The target is the KH type-2 domain of the GTPase Era from Clostridium beijerinckii.

Target sequence: LRDEVPHGIAVDIIQMKQNEIGTYHIEVDLICEKDSHKGIIIGKNGQTLKRIGENSRYELERFLRSKVNLKIWVKVRK

Starting antibody, numbered sequentially along each chain: VH: EVQLQQSGAELVRAGSSVKMSCKASGYTFTDYDINWVKQRPGQGLEWIGYINPYYDDTKYNEKFKGKTTLTVDKSSSTAYMQLRSLTSEDSAVYFCARSPYYFPYITEIYWGQGTTLTVSS VL: DIQMTQTTSSLSASLGDRVTISCRASQDVDDRLNWYQQKPDGTVSLLIYYANTLQSGVPSRFSGSGSGTDYSLTISNLEQEDIATYFCQQLRSSPYTFGGGTKLEIK

The predicted pose of the binder on its target:
């Protein structure tokens, strides 16, 4: 689940549910120490976060042998 | 260039149904959710729901369950919203908007132009 | 459901002014809050996401602030093109509700 997450970023699984057709709905928080780290994780026009999401979904689908609807929230540690 | 082109204005009678479209271009249709938003005159925006084109998976605002059906046609990169049992309360402008699967709080800058629905008695 | 309140429905200001538009949530939305601009022609676009992050291509005179239940959009050095209605939206929990909007007019 953390294969594509940069060094020093915490990952919390907020929800993991399988719907009636077998699709997993997974929500995670990526927790950064500073606002500047949030910008790096998201990247230009969200490109970095998109790459993280795509790679993570692929790995999760392989692991769970099911389709995965993944939602990611980037949050700064308070 | 990313575009969401919505179908034209509709004038329909109360009690009937209507189906409006949102045709996507300039990106991979199955990589993003399509959200639908209602705007009544003099009122704010209401989130109706979204459809995930990859899985045909939907999430609805409970207020709109029973009224609304969201579907997609992947071959034409088009999302559809059907409203049934129309009343004057359904008269509004309806928008489609793209959001990334992975970080839903970024509805990128791509909203459709809106479809005006007028329901007559 | 989380209710979003924009208590000022309409606001008049002069070119070059600094204006602040408020948005209050009925419960903590953990910075999962976006700001949108709707131009008079009906066009809607994203200005700010995650409470204070400026969307690419949006002028730096726009800024977002706040936390918990209280959030604000600030426009410094107001320009003619900023005539629009501004909406907040929470994305903490479904349904993803919007504020009622604040219409900004230039004197």
């Amino acid at each position: 689940l953390r294969d594509e997450v940069p060094h020093g970023i915490a990952v919390d699984i907020i929800q993991m549910k399988q719907n009636e057709i077998g699709t997993y709905h997974i929500e995670v928080d990526l927790i950064c120490e500073k606002d500047s780290h949030k910008g790096i994780i998201i990247g230009k026009n969200g490109q970095t976060l998109k790459r993280i999401g795509e790679n993570s979904r692929y790995e999760l689908e392989r692991f769970l042998r099911s389709k995965v609807n993944l939602k990611i929230w980037v949050k700064v540690r308070k | 260039e990313v575009q969401l082109q919505q179908s034209g204005a509709e004038l329909v009678r109360a009690g009937s149904s209507v189906k409006m479209s949102c045709k996507a271009s300039g990106y991979t249709f199955t990589d993003y959710d399509i959200n639908w938003v209602k705007q009544r005159p003099g009122q704010g925006l209401e989130w109706i729901g979204y459809i995930n084109p990859y899985y045909d998976d939907t999430k609805y605002n409970e207020k709109f369950k029973g009224k609304t059906t969201l579907t997609v046609d992947k071959s034409s990169s088009t999302a559809y919203m059907q409203l049934r049992s129309l009343t004057s309360e359904d008269s509004a402008v309806y928008f489609c908007a793209r959001s990334p699967y992975y970080f839903p709080y970024i509805t990128e800058i791509y909203w459709g132009q809106g479809t005006t629905l007028t329901v007559s008695s | 459901d989380i209710q979003m309140t924009q208590t000022t429905s309409s606001l008049s200001a002069s070119l070059g002014d600094r204006v602040t538009i408020s948005c209050r949530a009925s419960q903590d939305v953990d910075d999962r809050l976006n700001w949108y601009q709707q131009k008079p022609d009906g066009t809607v676009s994203l200005l700010i996401y995650y409470a204070n992050t400026l969307q690419s291509g949006v002028p730096s005179r726009f800024s977002g602030s706040g936390s918990g239940t209280d959030y604000s959009l600030t426009i410094s050095n107001l320009e003619q093109e900023d005539i629009a209605t501004y909406f907040c939206q929470q994305l903490r929990s479904s349904p993803y509700t919007f504020g009622g909007g604040t219409k900004l007019e230039i004197k």

All structures and outcomes here are computed predictions, and none has been tested by experiment.

## Mutant 1: VH 101 and VL 30

With VH tyrosine 101 to tryptophan and VL aspartate 30 to phenylalanine, the mutant scores below the starting design. Originally, the backbone of Tyr101 in CDR-H3 hydrogen-bonds to target Lys71, and Asp30 in CDR-L1 forms a salt bridge with target Lys75. The mutant cannot be placed reliably, so either added bulk or the lost charge could be responsible.

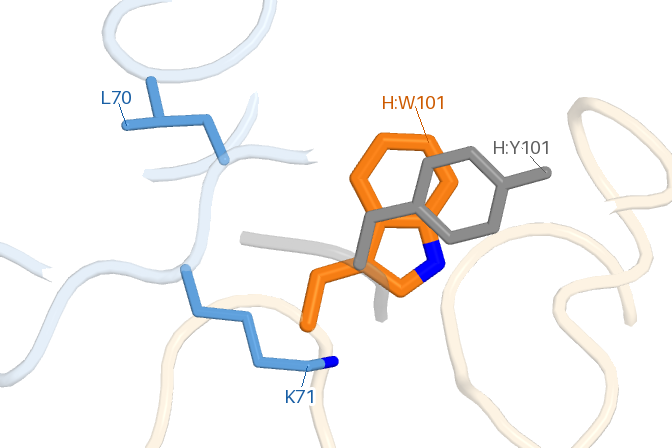
VH tyrosine 101 to tryptophan near target Leu70 and Lys71, with the old side chain gray, the new one orange and the target's residues blue. Throughout, dashed lines are the polar contacts of just the one model drawn; the text counts only contacts that most of the models share.

## Mutant 2: VH 101 and 102

Changing VH tyrosine 101 to serine and tyrosine 102 to glutamate lowers predicted affinity. Tyr102 lies against Gly53, Glu54 and Arg57 of a target helix, hydrogen-bonds to Arg57 and pairs its backbone with target Ile72. Glutamate lacks the broad ring that covers this surface, but the mutant's pose is uncertain and the two changes cannot be separated.

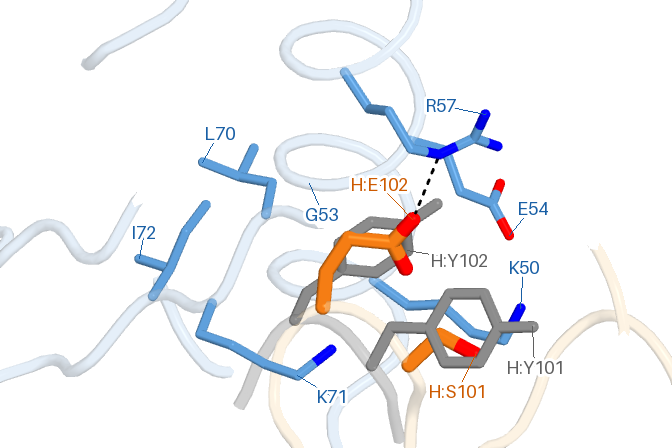
VH tyrosine 101 to serine and tyrosine 102 to glutamate, with target residues including Glu54, Arg57 and Ile72.

## Mutant 3: VH 56 and VL 32

VH aspartate 56 to glycine and VL arginine 32 to asparagine together improve the modelled interface. Position 56 in CDR-H2 has no lasting target contact in either form. Arg32 forms a salt bridge with target Asp29 and leans on Trp73, whereas asparagine only grazes Trp73. Elsewhere, VL Asp31 gains a salt bridge with target Lys38 and VH Thr107 reaches target Asn45, while VL Leu91 loses its packing with Trp73. The benefit may lie in this resettling, and both changes are carried forward.

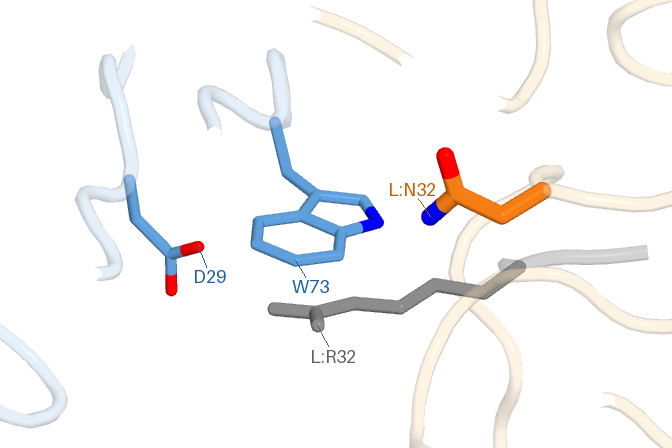
VL arginine 32 to asparagine, with target Asp29 and Trp73.

## Mutant 4: VH 103 and VL 28

Predicted affinity decreases with VH phenylalanine 103 to leucine and VL aspartate 28 to serine. The smaller leucine keeps the ring's contacts with target Leu49 and Lys50 but misses Gly46, and VH Ile106 slips off target Ile42. Serine gives up the salt bridge from Asp28 to target Lys78. Either loss could matter.

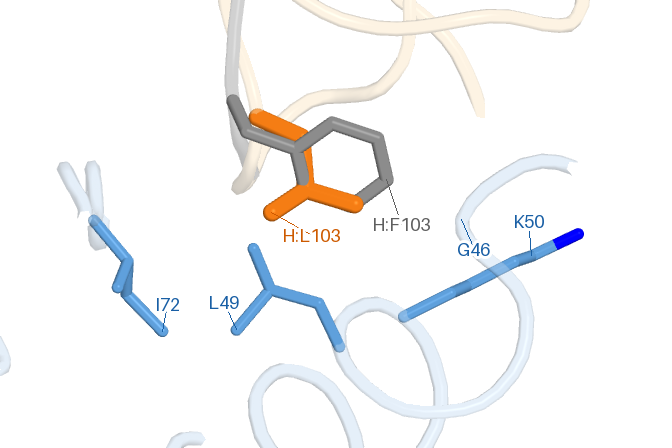
VH phenylalanine 103 to leucine, with target Gly46, Leu49, Lys50 and Ile72.

## Mutant 5: VH 102 and VL 92

The pairing of VH tyrosine 102 to lysine with VL arginine 92 to histidine scores far below the best design so far. It removes the ring that covers the target helix and Leu70, along with the CDR-L3 arginine that bridges to target Asp29. No dependable pose emerges. Since tyrosine has now given way to either charge, loss of the ring is a plausible shared cause, though each mutant carries a second change.

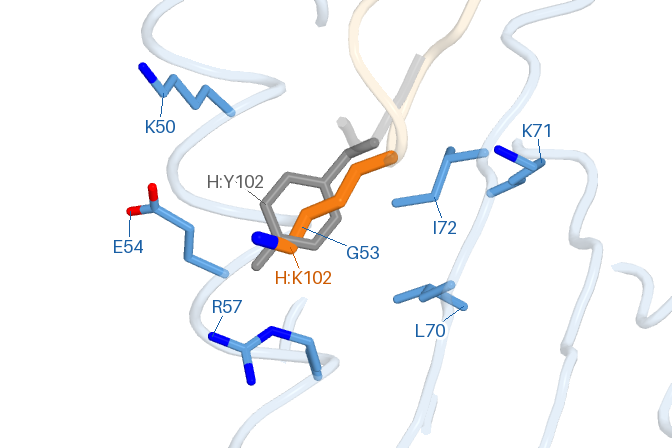
VH tyrosine 102 to lysine, with target residues including Gly53, Glu54, Arg57 and Leu70.

## Mutant 6: VH 55

On changing VH tyrosine 55 to alanine, predicted affinity increases. Tyr55 hydrogen-bonds to target Arg57 and Glu61 and rests against Lys67, while alanine offers just a backbone hydrogen bond to target Thr23. However, neighboring VH Tyr54 now engages Arg57 and Glu61, and VH Asn52 bonds to target Asn69. Removing one ring apparently lets another occupy the site more favorably. Ala55 is kept.

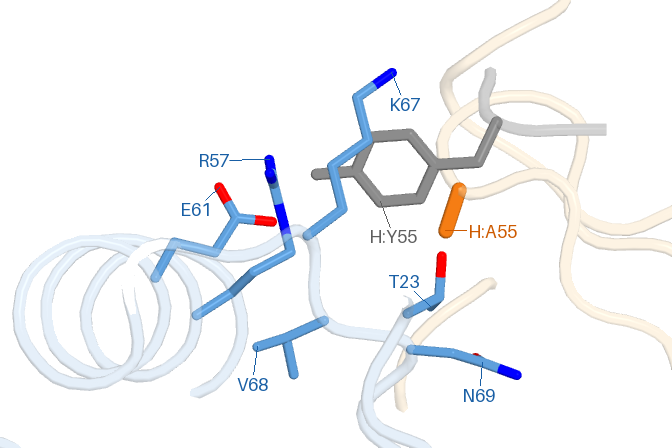
VH tyrosine 55 to alanine, with target residues including Thr23, Arg57, Glu61 and Lys67.

## Mutant 7: VH 54

The modelled interface deteriorates with VH tyrosine 54 to serine. Tyrosine lies along target Arg57, Glu61 and Lys67 and hydrogen-bonds to them, using its backbone for Lys67. Serine retains a hydroxyl but seems too short to reach. The hydrogen bonds from VH Asn52 to target Asn69 and from VH Ala55 to target Thr23 also vanish, suggesting that the ring steadies CDR-H2.

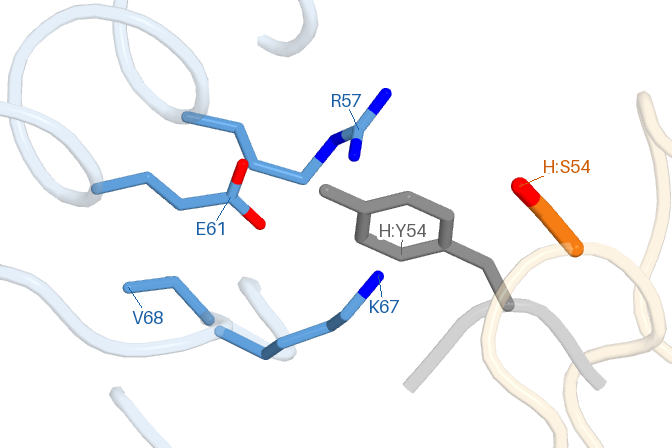
VH tyrosine 54 to serine, with target Arg57, Glu61, Lys67 and Val68.

## Mutant 8: VH 101 and 106

Combining VH tyrosine 101 to arginine with VH isoleucine 106 to phenylalanine raises predicted affinity. Arg101 preserves the backbone hydrogen bond to target Lys71, though its charge comes close to target Arg57. Where Ile106 meets only target Ile42, phenylalanine also covers Asn45 and Gly46, and VH Lys59 regains a salt bridge with target Glu27. The wider packing is an appealing explanation, but neither change is tested alone. Both are retained.

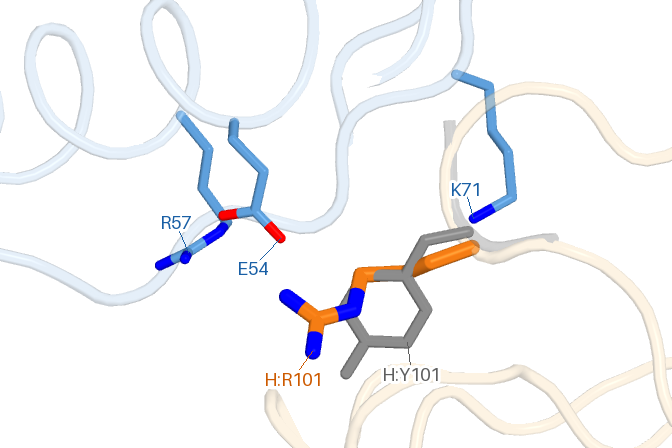
VH tyrosine 101 to arginine, with target Glu54, Arg57 and Lys71.

## Mutant 9: VH 103

VH phenylalanine 103 to arginine causes a large drop in predicted affinity. The ring sits against target Leu49 and Lys50, whereas arginine moves to Trp73 and pairs its backbone with Ile72 and Val74. Meanwhile, VH Tyr50 loses its hydrogen bond to target Asn69, and VL Leu91 its bond to Trp73. A charged side chain probably suits these largely nonpolar surroundings poorly.

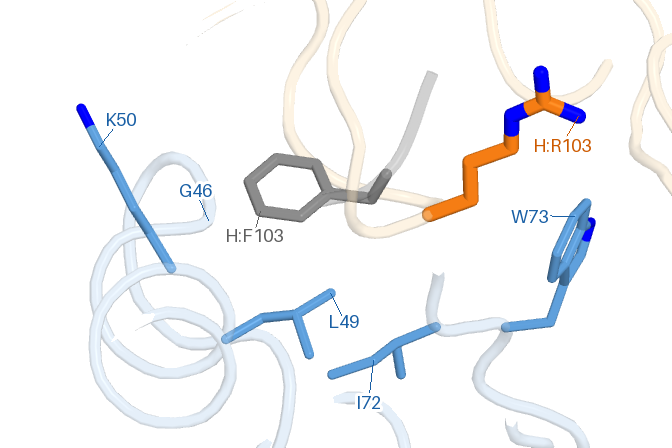
VH phenylalanine 103 to arginine, with target residues including Leu49, Lys50 and Trp73.

## Mutant 10: VL 32

With VL asparagine 32 to tyrosine, predicted affinity is essentially unchanged. Tyrosine turns a glancing contact with target Trp73 into real packing and adds a hydrogen bond to the backbone of target Val74. These additions bring no evident benefit, and Asn32 stays.

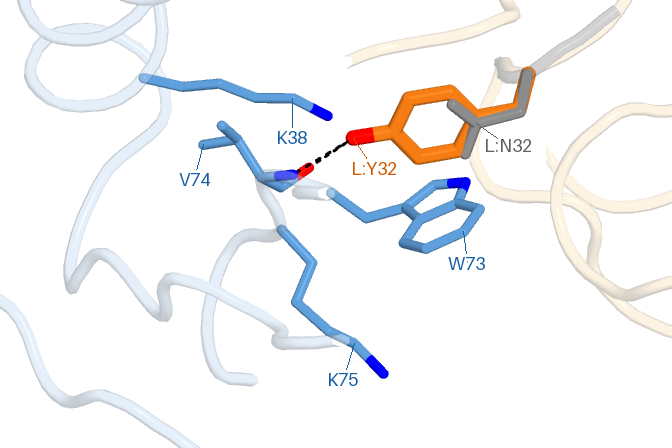
VL asparagine 32 to tyrosine, with target Lys38, Trp73, Val74 and Lys75.

## Mutant 11: VH 57 and 105

A mutant carrying VH aspartate 57 to leucine and VH tyrosine 105 to valine scores below the best design so far. Asp57 hydrogen-bonds to target Asn19, His25 and Asn69; leucine occupies the same polar patch but cannot form these side-chain bonds. Valine loses the contacts of Tyr105 with target Trp73 and the Ile72 backbone, and VH Tyr54 lets go of target Arg57. The cost cannot be assigned to one change.

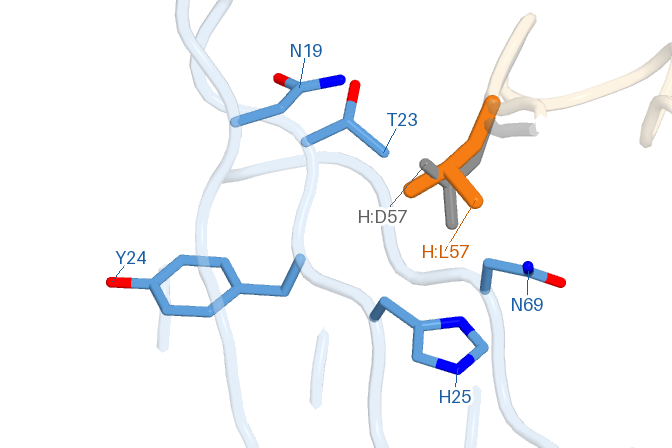
VH aspartate 57 to leucine, with target residues including Asn19, His25 and Asn69.

## Mutant 12: VH 54

Changing VH tyrosine 54 to arginine decreases predicted affinity. Arginine still lies against target Arg57, but sets like charges side by side and loses the tyrosine's contacts with Glu61 and Lys67. Length alone does not seem to replace the ring and its hydroxyl.

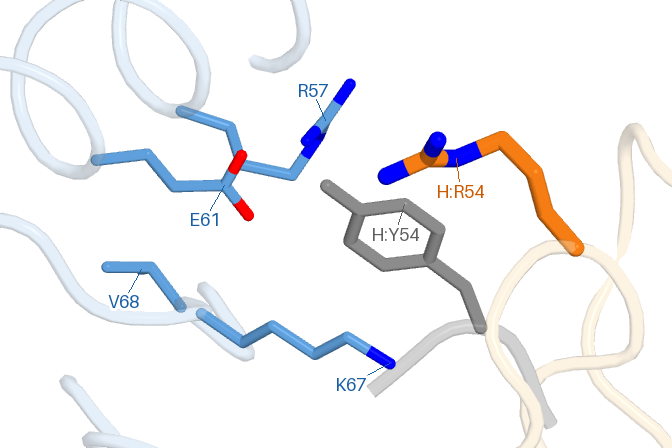
VH tyrosine 54 to arginine, with target Arg57, Glu61, Lys67 and Val68.

## Mutant 13: VH 54

With VH tyrosine 54 to glutamate, the modelled interface deteriorates sharply. Despite its complementary charge, glutamate merely brushes target Arg57 and Lys67, and VH Asn52 and Ala55 lose their hydrogen bonds to the target. Taken with serine and arginine, this suggests that the mixed charges here favor a neutral ring able to both pack and hydrogen-bond.

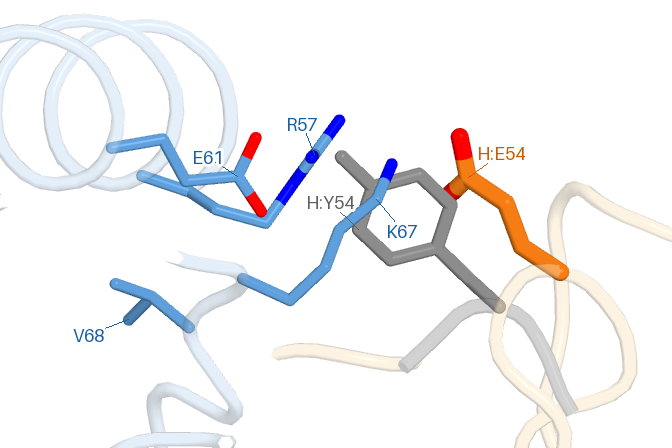
VH tyrosine 54 to glutamate, with target Arg57, Glu61, Lys67 and Val68.

## Mutant 14: VL 96

VL tyrosine 96 to aspartate scores about level with the best design so far. This CDR-L3 tyrosine only skims target Trp73, and aspartate makes no lasting contact. Small gains and losses in CDR-H3 may offset each other, and Tyr96 remains.

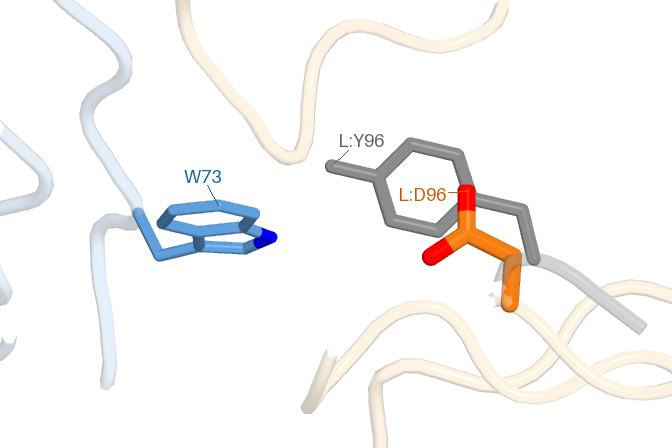
VL tyrosine 96 to aspartate, with target Trp73.

## Mutant 15: VH 105

The modelled interface improves with VH tyrosine 105 to serine. Serine gives up the packing with target Trp73 and the hydrogen bond to the Ile72 backbone, and has no stable contact of its own. In exchange, VH Tyr102 bonds to the backbone of target Gly53, and VH Ala55 meets target Asn69. A small residue may let CDR-H3 settle better, which would point to Leu57 as the liability in mutant 11, although valine and serine need not behave alike. Ser105 is adopted.

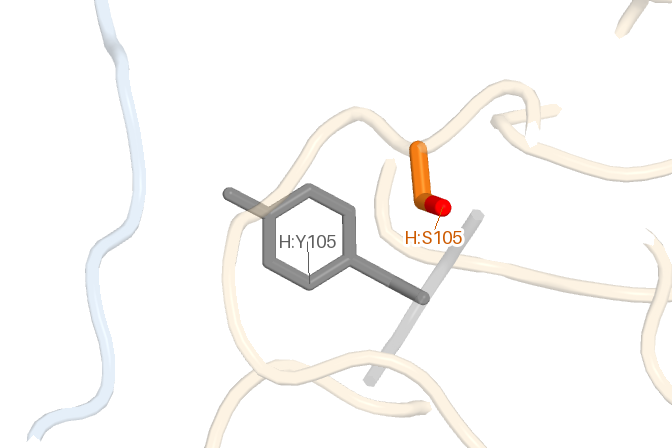
VH tyrosine 105 to serine, with the old binder laid onto the new pose and no target residue close enough to draw.

## Mutant 16: VH 106

Predicted affinity falls with VH phenylalanine 106 to tyrosine. Phenylalanine covers target Ile42, Asn45 and Gly46, but tyrosine holds none of these contacts, and VH Lys59 loses its hydrogen bond to target Gln15. The extra hydroxyl may be too bulky or too polar for this spot.

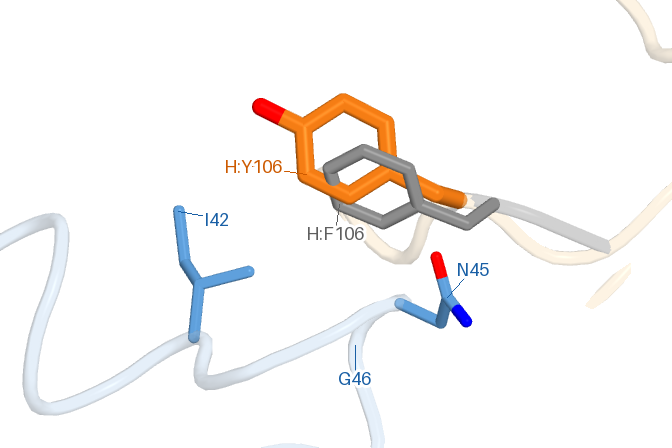
VH phenylalanine 106 to tyrosine, with target Ile42, Asn45 and Gly46.

## Mutant 17: VL 32

VL asparagine 32 to glycine scores far below the best design so far. Both residues only graze target Trp73, so direct contacts do not explain the drop. Farther away, VH Arg101 loses its backbone pairing with target Ile72 and approaches the like charge of target Arg57. Since asparagine and tyrosine perform alike, glycine may leave CDR-L1 too flexible.

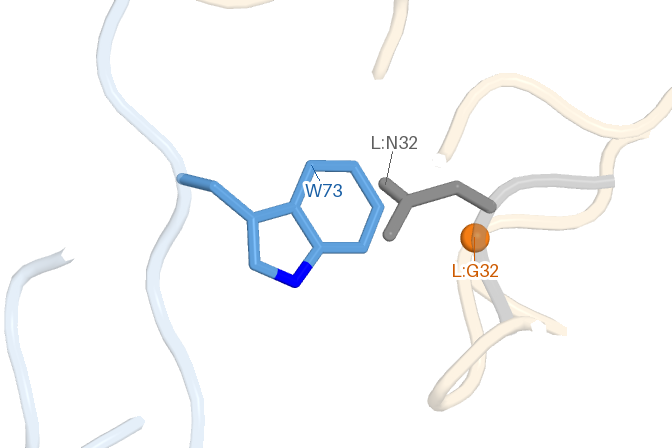
VL asparagine 32 to glycine, with target Trp73.

## What this target favors

Mutant 15 is the best design overall, with a confidently modelled interface that scores far above the start. It carries VH Ala55, Gly56, Arg101, Ser105 and Phe106, and VL Asn32.

Final sequence: VH: EVQLQQSGAELVRAGSSVKMSCKASGYTFTDYDINWVKQRPGQGLEWIGYINPYAGDTKYNEKFKGKTTLTVDKSSSTAYMQLRSLTSEDSAVYFCARSPRYFPSFTEIYWGQGTTLTVSS VL: DIQMTQTTSSLSASLGDRVTISCRASQDVDDNLNWYQQKPDGTVSLLIYYANTLQSGVPSRFSGSGSGTDYSLTISNLEQEDIATYFCQQLRSSPYTFGGGTKLEIK

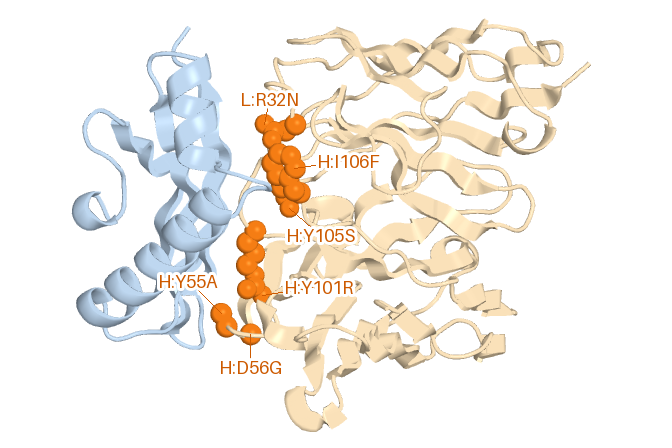
The final complex, with the target pale blue, the binder pale orange and side chains that differ from the start shown as orange spheres.

The predictions favor a CDR-H3 that pairs with the target strand at Ile72 and Val74, here through the backbones of VH Arg101 and Phe103, and surrounds that pairing with rings. VH Tyr102 covers the helix around target Gly53 and Glu54, VH Phe103 now lies against target Trp73, and VH Phe106 covers target Ile42, Asn45 and Gly46.

In CDR-H2, they favor tyrosine at VH 54 against target Arg57, Glu61 and Lys67, and a hydrogen-bonding residue such as aspartate at VH 57 for target Asn19, His25 and Asn69. Salt bridges join VH Asp33 to target Lys71, VL Asp28 to target Lys78 and VL Arg92 to target Asp29, though none is tested alone.

Small side chains are preferred at VH 55 and 105, even at the cost of direct contacts. The predictions argue against serine or a charge at VH 54, arginine at VH 103, tyrosine at VH 106 and glycine at VL 32, and, less certainly, against a charge at VH 102 or leucine at VH 57.